The target is a DUF4494 domain-containing protein from Odoribacteraceae.

Target sequence: MFNTLFYPTTMNRKEYLIAQGNVQKDVSALAETLKTQLAVFPEAIKVGEELKVIGFKGETLNDLYLICTRGEDEEVYELKYTILTRKSQDGLTTPSEIPCNETVQEKYKDKLQFIYSIAKNMFVPALVELLLDKTIVLAGEKEVPATFHGVATKTKIKKFALIME

Starting minibinder sequence: SSEEEERKELEEFAKKLIKDFIKFIEAIIKKYGDKLPKEFIDSLKAIRDKMKEVYEEVGEYNYEELEKLVDEIRELRQYYREELNELLAQ

Co-folded model of the target and the binder:
């Protein structure tokens, strides 16, 4: 039922993925290797950057993606929902403990609803209703320790907010 | 079976992501190895070496493990790209 969500860019998404694959095949230099990485994994969302949610892909919370556009060129960006709700591996850092960036807070004032808080216990149809055709912003982030198969590394826990009208 | 075919497709995708991530790391080391903090370069090398080990093990992963691995690779790549950009801006 709700798994038959019509993404506004469904046809464009398939063409987009094919184009990404073709670009990868043509790259051979160091700079071109970095560009290929951008084409497959676009730049991370920066604090203060807005994303317009134009569609969804997936059936469960664990495989849900928000289909977004970013920037004036309306570049398609697929944002995995679990990124919006991820907490640190030790559980001690959640999006709610991350302060909203001062510039973001000043720009939007009382129009921010922090997604980690408002999306708690929602299932997919409710999230679609909450977020479809809305704008979200990366309001803050925090670097925390992490591991990858026993190797020490770091990751960023991200605080996203819904911009209310 | 259809389930094994789906697992094999995800395995091949994960292998591609690992290879691409290793190339990404090696490109950074080659271009910036003498210019960036040793701690950052050492972190990249440790992750690269672990990725080479994981590459040889993915054939034994089930579907959930492959999905988690793909997510982990994407997050690591975003982290190291962000950190690289911050270091280069200094």
């Amino acid at each position: 039922m709700f798994n038959t969500l019509f993404y506004p860019t469904t046809m464009n998404r398939k063409e987009y993925l094919i184009a990404q694959g073709n670009v990868q095949k043509d790259v051979s230099a160091l700079a071109e290797t970095l560009k290929t990485q951008l084409a497959v994994f676009p730049e991370a969302i920066k604090v203060g950057e807005e994303l317009k949610v134009i569609g969804f892909k997936g059936e469960t919370l664990n495989d849900l993606y928000l289909i977004c556009t970013r920037g004036e060129d309306e570049e398609v960006y697929e944002l995995k929902y679990t990124i919006l709700t991820r907490k640190s591996q030790d559980g001690l850092t959640t999006p709610s403990e991350i302060p909203c960036n001062e510039t973001v807070q000043e720009k939007y004032k009382d129009k921010l609803q922090f997604i980690y808080s408002i999306a708690k216990n929602m299932f997919v149809p409710a999230l679609v209703e909450l977020l479809l055709d809305k704008t979200i912003v990366l309001a803050g982030e925090k670097e925390v320790p992490a591991t990858f198969h026993g190797v020490a590394t770091k990751t960023k826990i991200k605080k996203f907010a819904l911009i209310m009208e | 079976s259809s389930e094994e075919e789906e697992r094999k497709e995800l395995e091949e995708f994960a292998k591609k992501l690992i290879k691409d991530f290793i190339k990404f790391i090696e490109a950074i080391i080659k271009k910036y190895g003498d210019k960036l903090p040793k701690e950052f370069i050492d972190s990249l090398k440790a992750i690269r070496d672990k990725m080479k080990e994981v590459y040889e093990e993915v054939g034994e992963y089930n579907y959930e493990e492959l999905e988690k691995l793909v997510d982990e690779i994407r997050e690591l790549r975003q982290y190291y790209r962000e950190e690289l950009n911050e270091l280069l801006a200094q």

All structures and effects of sequence changes described here come from computational prediction, not measurement.

Carrying S43E, the binder is predicted to bind better than the starting design. Ser43, on the binder's second helix, only grazes target Ala152, whereas the longer, negatively charged glutamate forms a salt bridge with target Lys154. The pose shifts: binder Ile47 moves from target Phe148 and Val151 to Thr153, and binder Tyr80 trades its hydrogen bond to target Thr153 for one to the Lys154 backbone. Both the charge pair and the resettling may contribute. This variant becomes the incumbent, the design on which further swaps are made.

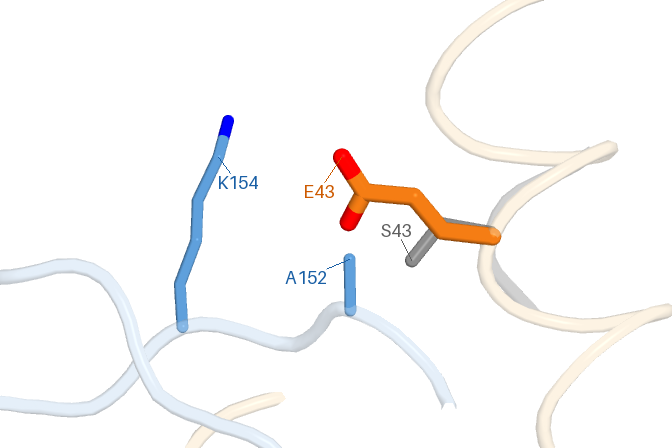
S43E is shown with target Ala152 and Lys154, with the old side chain gray, the new one orange and target residues blue. Only one of the repeated predictions is pictured each time, with dashes for its possible hydrogen bonds; the text follows the consensus of the predictions, so the two can differ.

Under the variant with M51E and E82Q, the predicted interaction is essentially unaffected. Binder position 51, on helix 2, rests against target Phe148 as either methionine or glutamate. On helix 3, binder Gln82 keeps the contact with target Ala44 but loses both a salt bridge to target Lys156 and an unfavourable approach to target Glu141. The lost attraction and lost repulsion may offset each other. The incumbent stays.

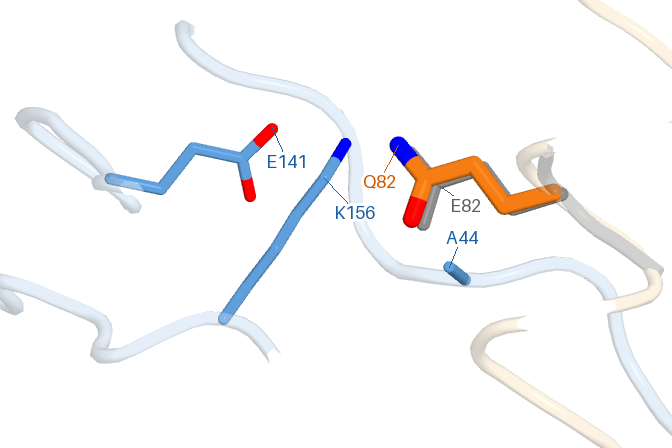
E82Q is shown with target Ala44, Glu141 and Lys156, the old binder overlaid on the new pose.

Swapping in K50V, Q78L and Y80H is expected to leave a weaker binder than the incumbent. On helix 2, binder Val50 still meets target Phe148, His149 and Val151. On helix 3, however, Leu78 cannot make the glutamine's hydrogen bonds to target Tyr77 and the Pro42 backbone, and the shorter His80 loses the bond to the target's Lys154 backbone. The pose shifts, and binder Glu43 loses its salt bridge. These polar losses plausibly explain the setback, though no swap is isolated, and none is kept.

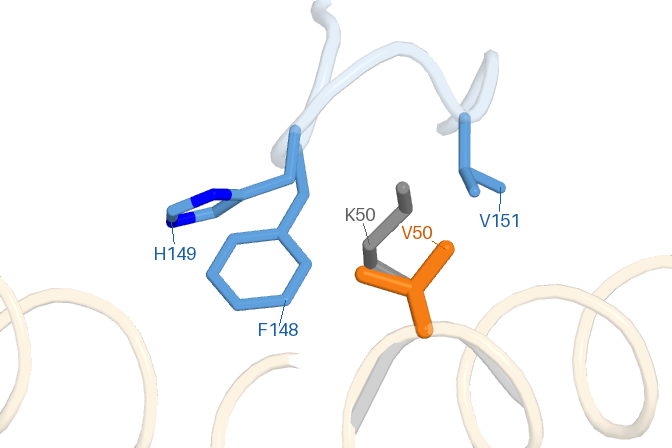
K50V is shown with target Phe148, His149 and Val151, the old binder overlaid on the new pose.

With L17I, the binder is impaired in predicted binding. Leu17, on binder helix 1, lies against Phe41 in a target loop, while isoleucine finds no lasting partner. The two are equally large but branch differently, so shape seems to matter here as well as hydrophobicity. Leucine is retained.

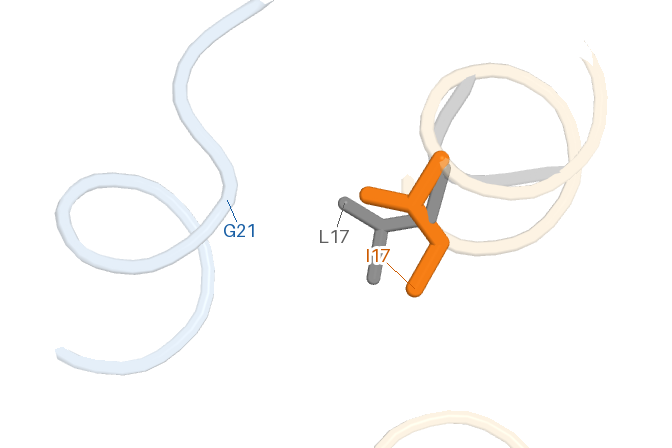
L17I is shown with target Gly21, the old binder overlaid on the new pose.

Under the E3A and D20A variant, the modelled interaction is favoured. Both swaps lie on binder helix 1, where position 3 has no stable contact before or after. Asp20 has none either, but Ala20 settles against target Phe41, and its backbone hydrogen-bonds to target Gln37. A methyl group probably suits this aromatic neighbour better than a carboxylate, although the swaps are not tested separately. Both enter the incumbent.

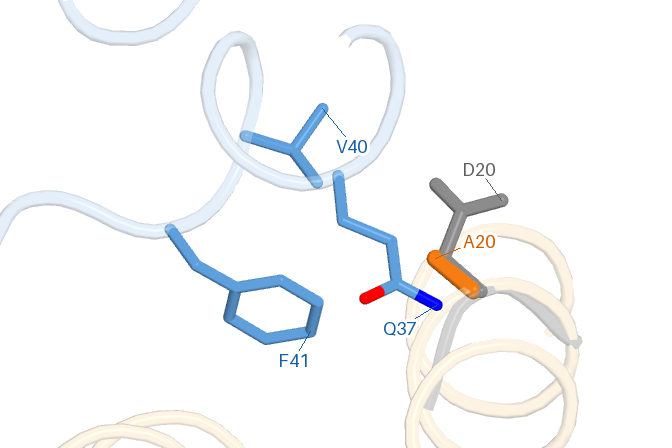
D20A is shown with target Gln37, Val40 and Phe41, the old binder overlaid on the new pose.

Swapping in F13Q and E82D is predicted to weaken binding. On helix 1, binder Phe13 brushes target Leu17, a contact glutamine does not maintain. Binder Asp82, one carbon shorter than glutamate, loses the salt bridge to target Lys156. The pose also shifts, taking binder Leu17 and Arg74 off target Phe41. Since the variant containing E82Q loses the same bridge without evident cost, the wider disturbance may matter more. Both swaps are dropped.

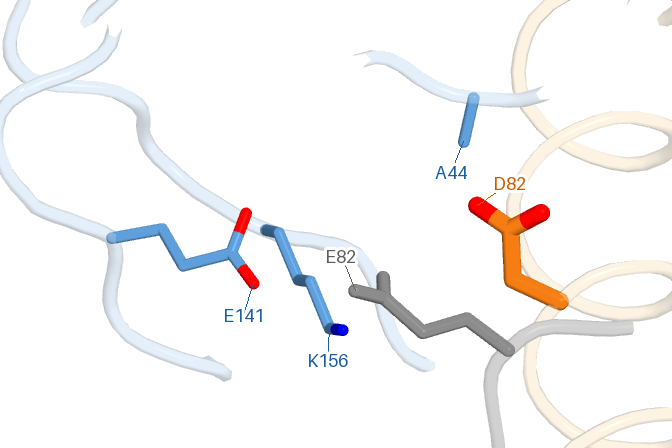
E82D is shown with target Ala44, Glu141 and Lys156.

Carrying Y61W, the binder is about unchanged in computed binding. In a binder loop, the larger tryptophan leans on target His149, which tyrosine scarcely reaches. Meanwhile binder Val54 loses that histidine and binder Glu43 loses its salt bridge, perhaps cancelling the gain. The incumbent keeps Tyr61.

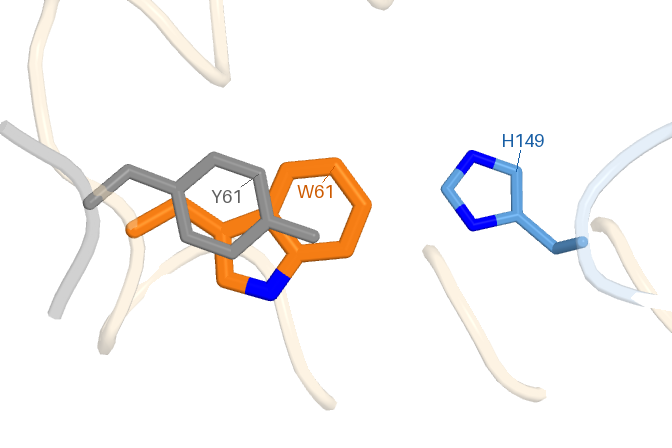
Y61W is shown with target His149.

Under the variant combining K23Q, K50L and L69M, the predicted interaction is strongly disfavoured. In the incumbent, Lys23 on helix 1 skims target Thr33, Lys50 lies across target Phe148, His149 and Val151, and Leu69 on helix 3 also meets Phe148. The variant cannot be placed reliably on the target, so there are no new contacts to explain the result. Disruption around target Phe148 is only a possibility. The incumbent stands.

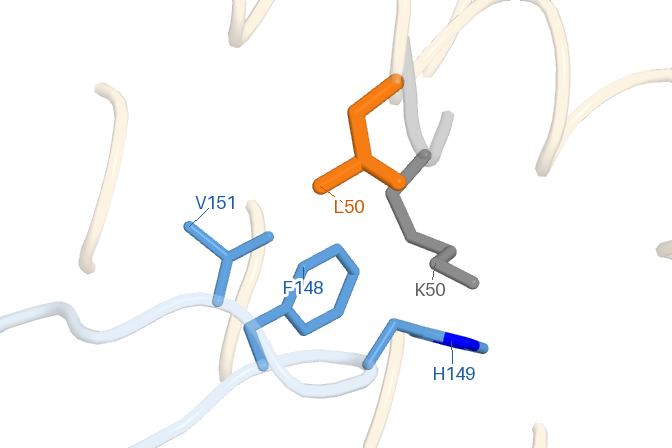
K50L is shown with target Phe148, His149 and Val151.

Swapping in K38Q, I41V and E83K is expected to give a stronger binder. Positions 38 and 41, on binder helix 2, make no persistent contact in either form. On helix 3, binder Glu83 sits near the like charge of target Glu143, and lysine turns that repulsion into a salt bridge. This is the visible chemical gain, though indirect effects of the other swaps cannot be excluded. All three are carried forward.

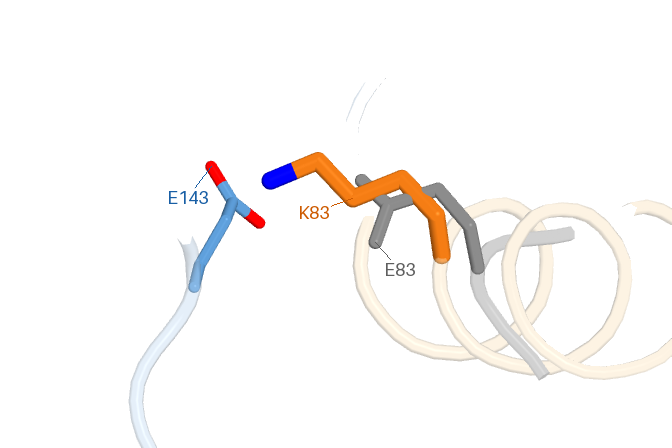
E83K is shown with target Glu143.

Carrying E43L, K50R and E82D, the binder is predicted to bind less well than the new incumbent. Binder Leu43 touches target Thr153 but cannot pair with target Lys154. Binder Arg50 gains a hydrogen bond to the target's His149 backbone while leaving Phe148, and binder Asp82 again fails to bridge to target Lys156. The lost charge pairs and aromatic contact together seem to outweigh the gains, and the variant is set aside.

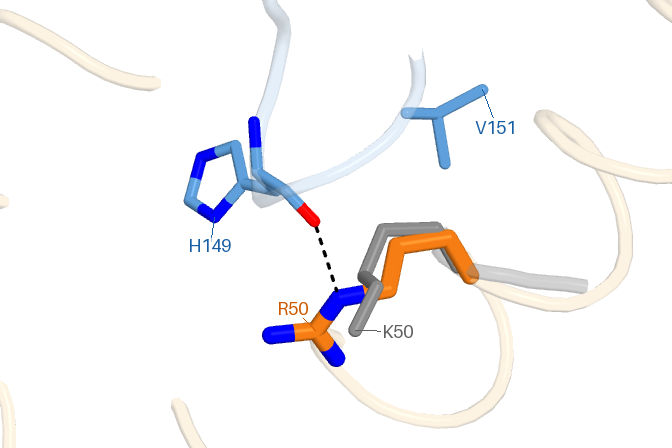
K50R is shown with target His149 and Val151, the old binder overlaid on the new pose.

Under the K30E variant, the computed interaction is much the same. Neither lysine nor glutamate at this site on binder helix 1 engages the target steadily, which probably explains why a full charge reversal is tolerated. Lys30 stays.

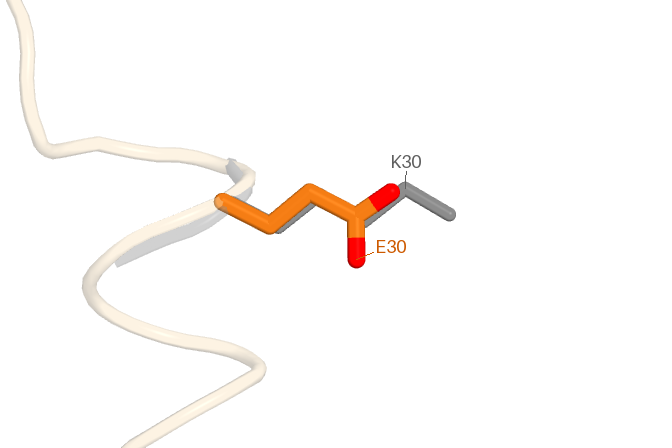
K30E is shown, with no target residue near enough to draw.

Swapping in K50N and L69F is predicted to leave a far weaker binder. Binder Asn50 hydrogen-bonds to the target's His149 backbone and still touches Val151, but gives up Phe148. The bulkier binder Phe69 meets target Phe148 and His149, while binder Val54 loses the former and binder Glu72 loses its hydrogen bond to the latter. Removing lysine's long hydrocarbon stem while adding a ring may spoil the fit around this patch. Neither swap is kept.

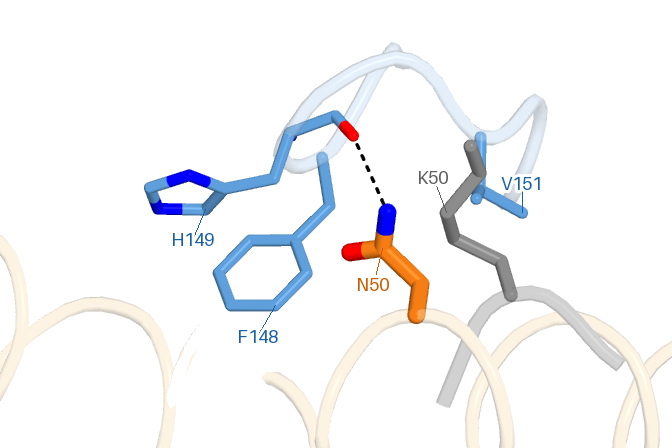
K50N is shown with target Phe148, His149 and Val151.

Carrying Y61W, now on the incumbent that includes Lys83, the binder is again about level in predicted binding. The pose shifts, and binder Trp61 gains contact with target His149 as binder Val54 loses it. This looks like an exchange of contacts with no net benefit, and the swap is not adopted.

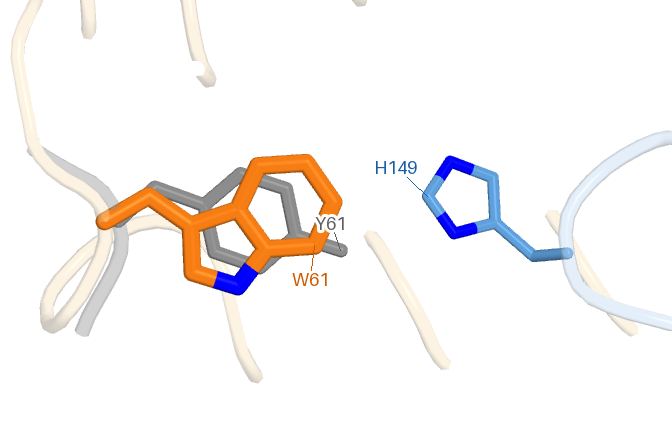
Y61W is shown beside target His149.

Under the variant with F13V, E75R and R77I, the modelled interaction is strongly disfavoured. On helix 3, binder Glu75 rests on target Ile83 and pairs with target Arg86; arginine instead brings positive charge against positive charge. Binder Ile77 preserves the contact with target Phe41, while Val13 loses a faint one with target Leu34. The pose shifts, and binder Ile73 leaves target Phe41. Repulsion is a plausible contributor, but its share is unknown. The incumbent holds.

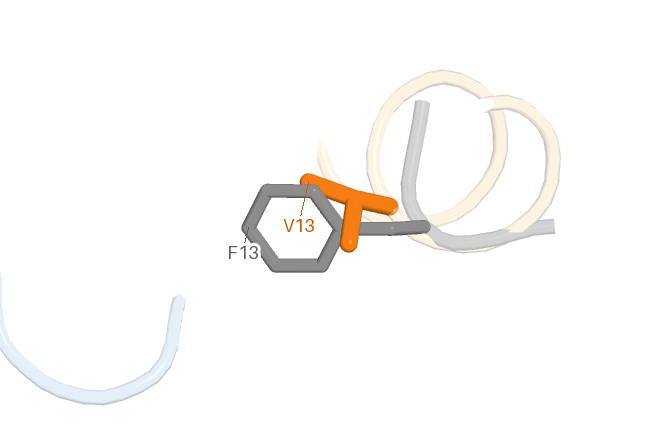
F13V is shown with the old binder overlaid on the new pose and no target residue near enough to draw.

Swapping in E75S and R77E is expected to weaken binding greatly. Binder Ser75, short and uncharged, only grazes target Arg86 and Thr155. Binder Glu77 still lies against target Phe41, but in the shifted pose binder Arg74 loses that ring and binder Gln78 loses its bond to the target's Pro42 backbone. Both variants that break the Glu75 salt bridge fare badly, yet both also replace binder Arg77, so either position could be responsible. The swaps are discarded.

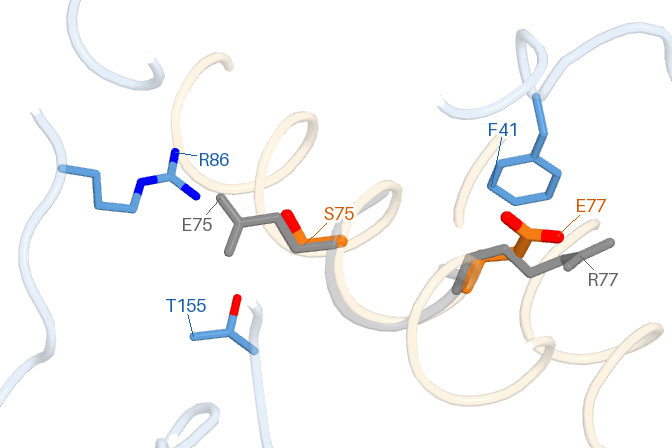
E75S and R77E are shown with target Phe41, Arg86 and Thr155, the old binder overlaid on the new pose.

The best design overall carries E3A, D20A, K38Q, I41V, S43E and E83K. It is predicted to bind far better than the start, with a confidently modelled interface.

Final sequence: SSAEEERKELEEFAKKLIKAFIKFIEAIIKKYGDKLPQEFVDELKAIRDKMKEVYEEVGEYNYEELEKLVDEIRELRQYYREKLNELLAQ

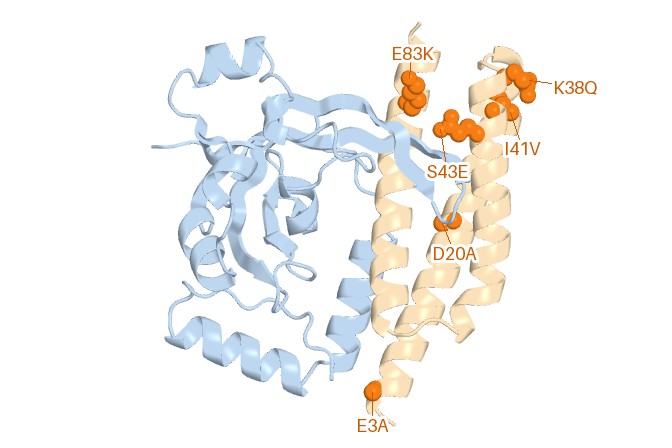
The whole final complex is shown with the target pale blue, the binder pale orange and side chains that differ from the start as orange spheres.

The predictions favour a binder that covers the target's aromatic residues Phe41 and Phe148 with well-fitting side chains. Around target Phe41, this means binder Leu17, a small Ala20, Ile73 and the long side chains of Arg74 and Arg77. Around target Phe148, it means binder Lys50, Met51, Val54, Leu69, Glu72 and Leu76. Position 51 appears tolerant, whereas every variant replacing Lys50 does worse, though always alongside other swaps.

Beside these patches, the predictions favour complementary charges: binder Glu43 with target Lys154, binder Glu75 with target Arg86, and binder Lys83 with target Glu143. Binder Gln78, Tyr79 and Tyr80 add hydrogen bonds, so these sites appear to want polar groups with enough reach. Changes to avoid are isoleucine at binder position 17 and, on the evidence of combined swaps, aspartate at 82 and replacement of Phe13, Lys50, Leu69, Glu75 or Arg77. Extra bulk at position 61 and a charge reversal at 30 offer no predicted gain.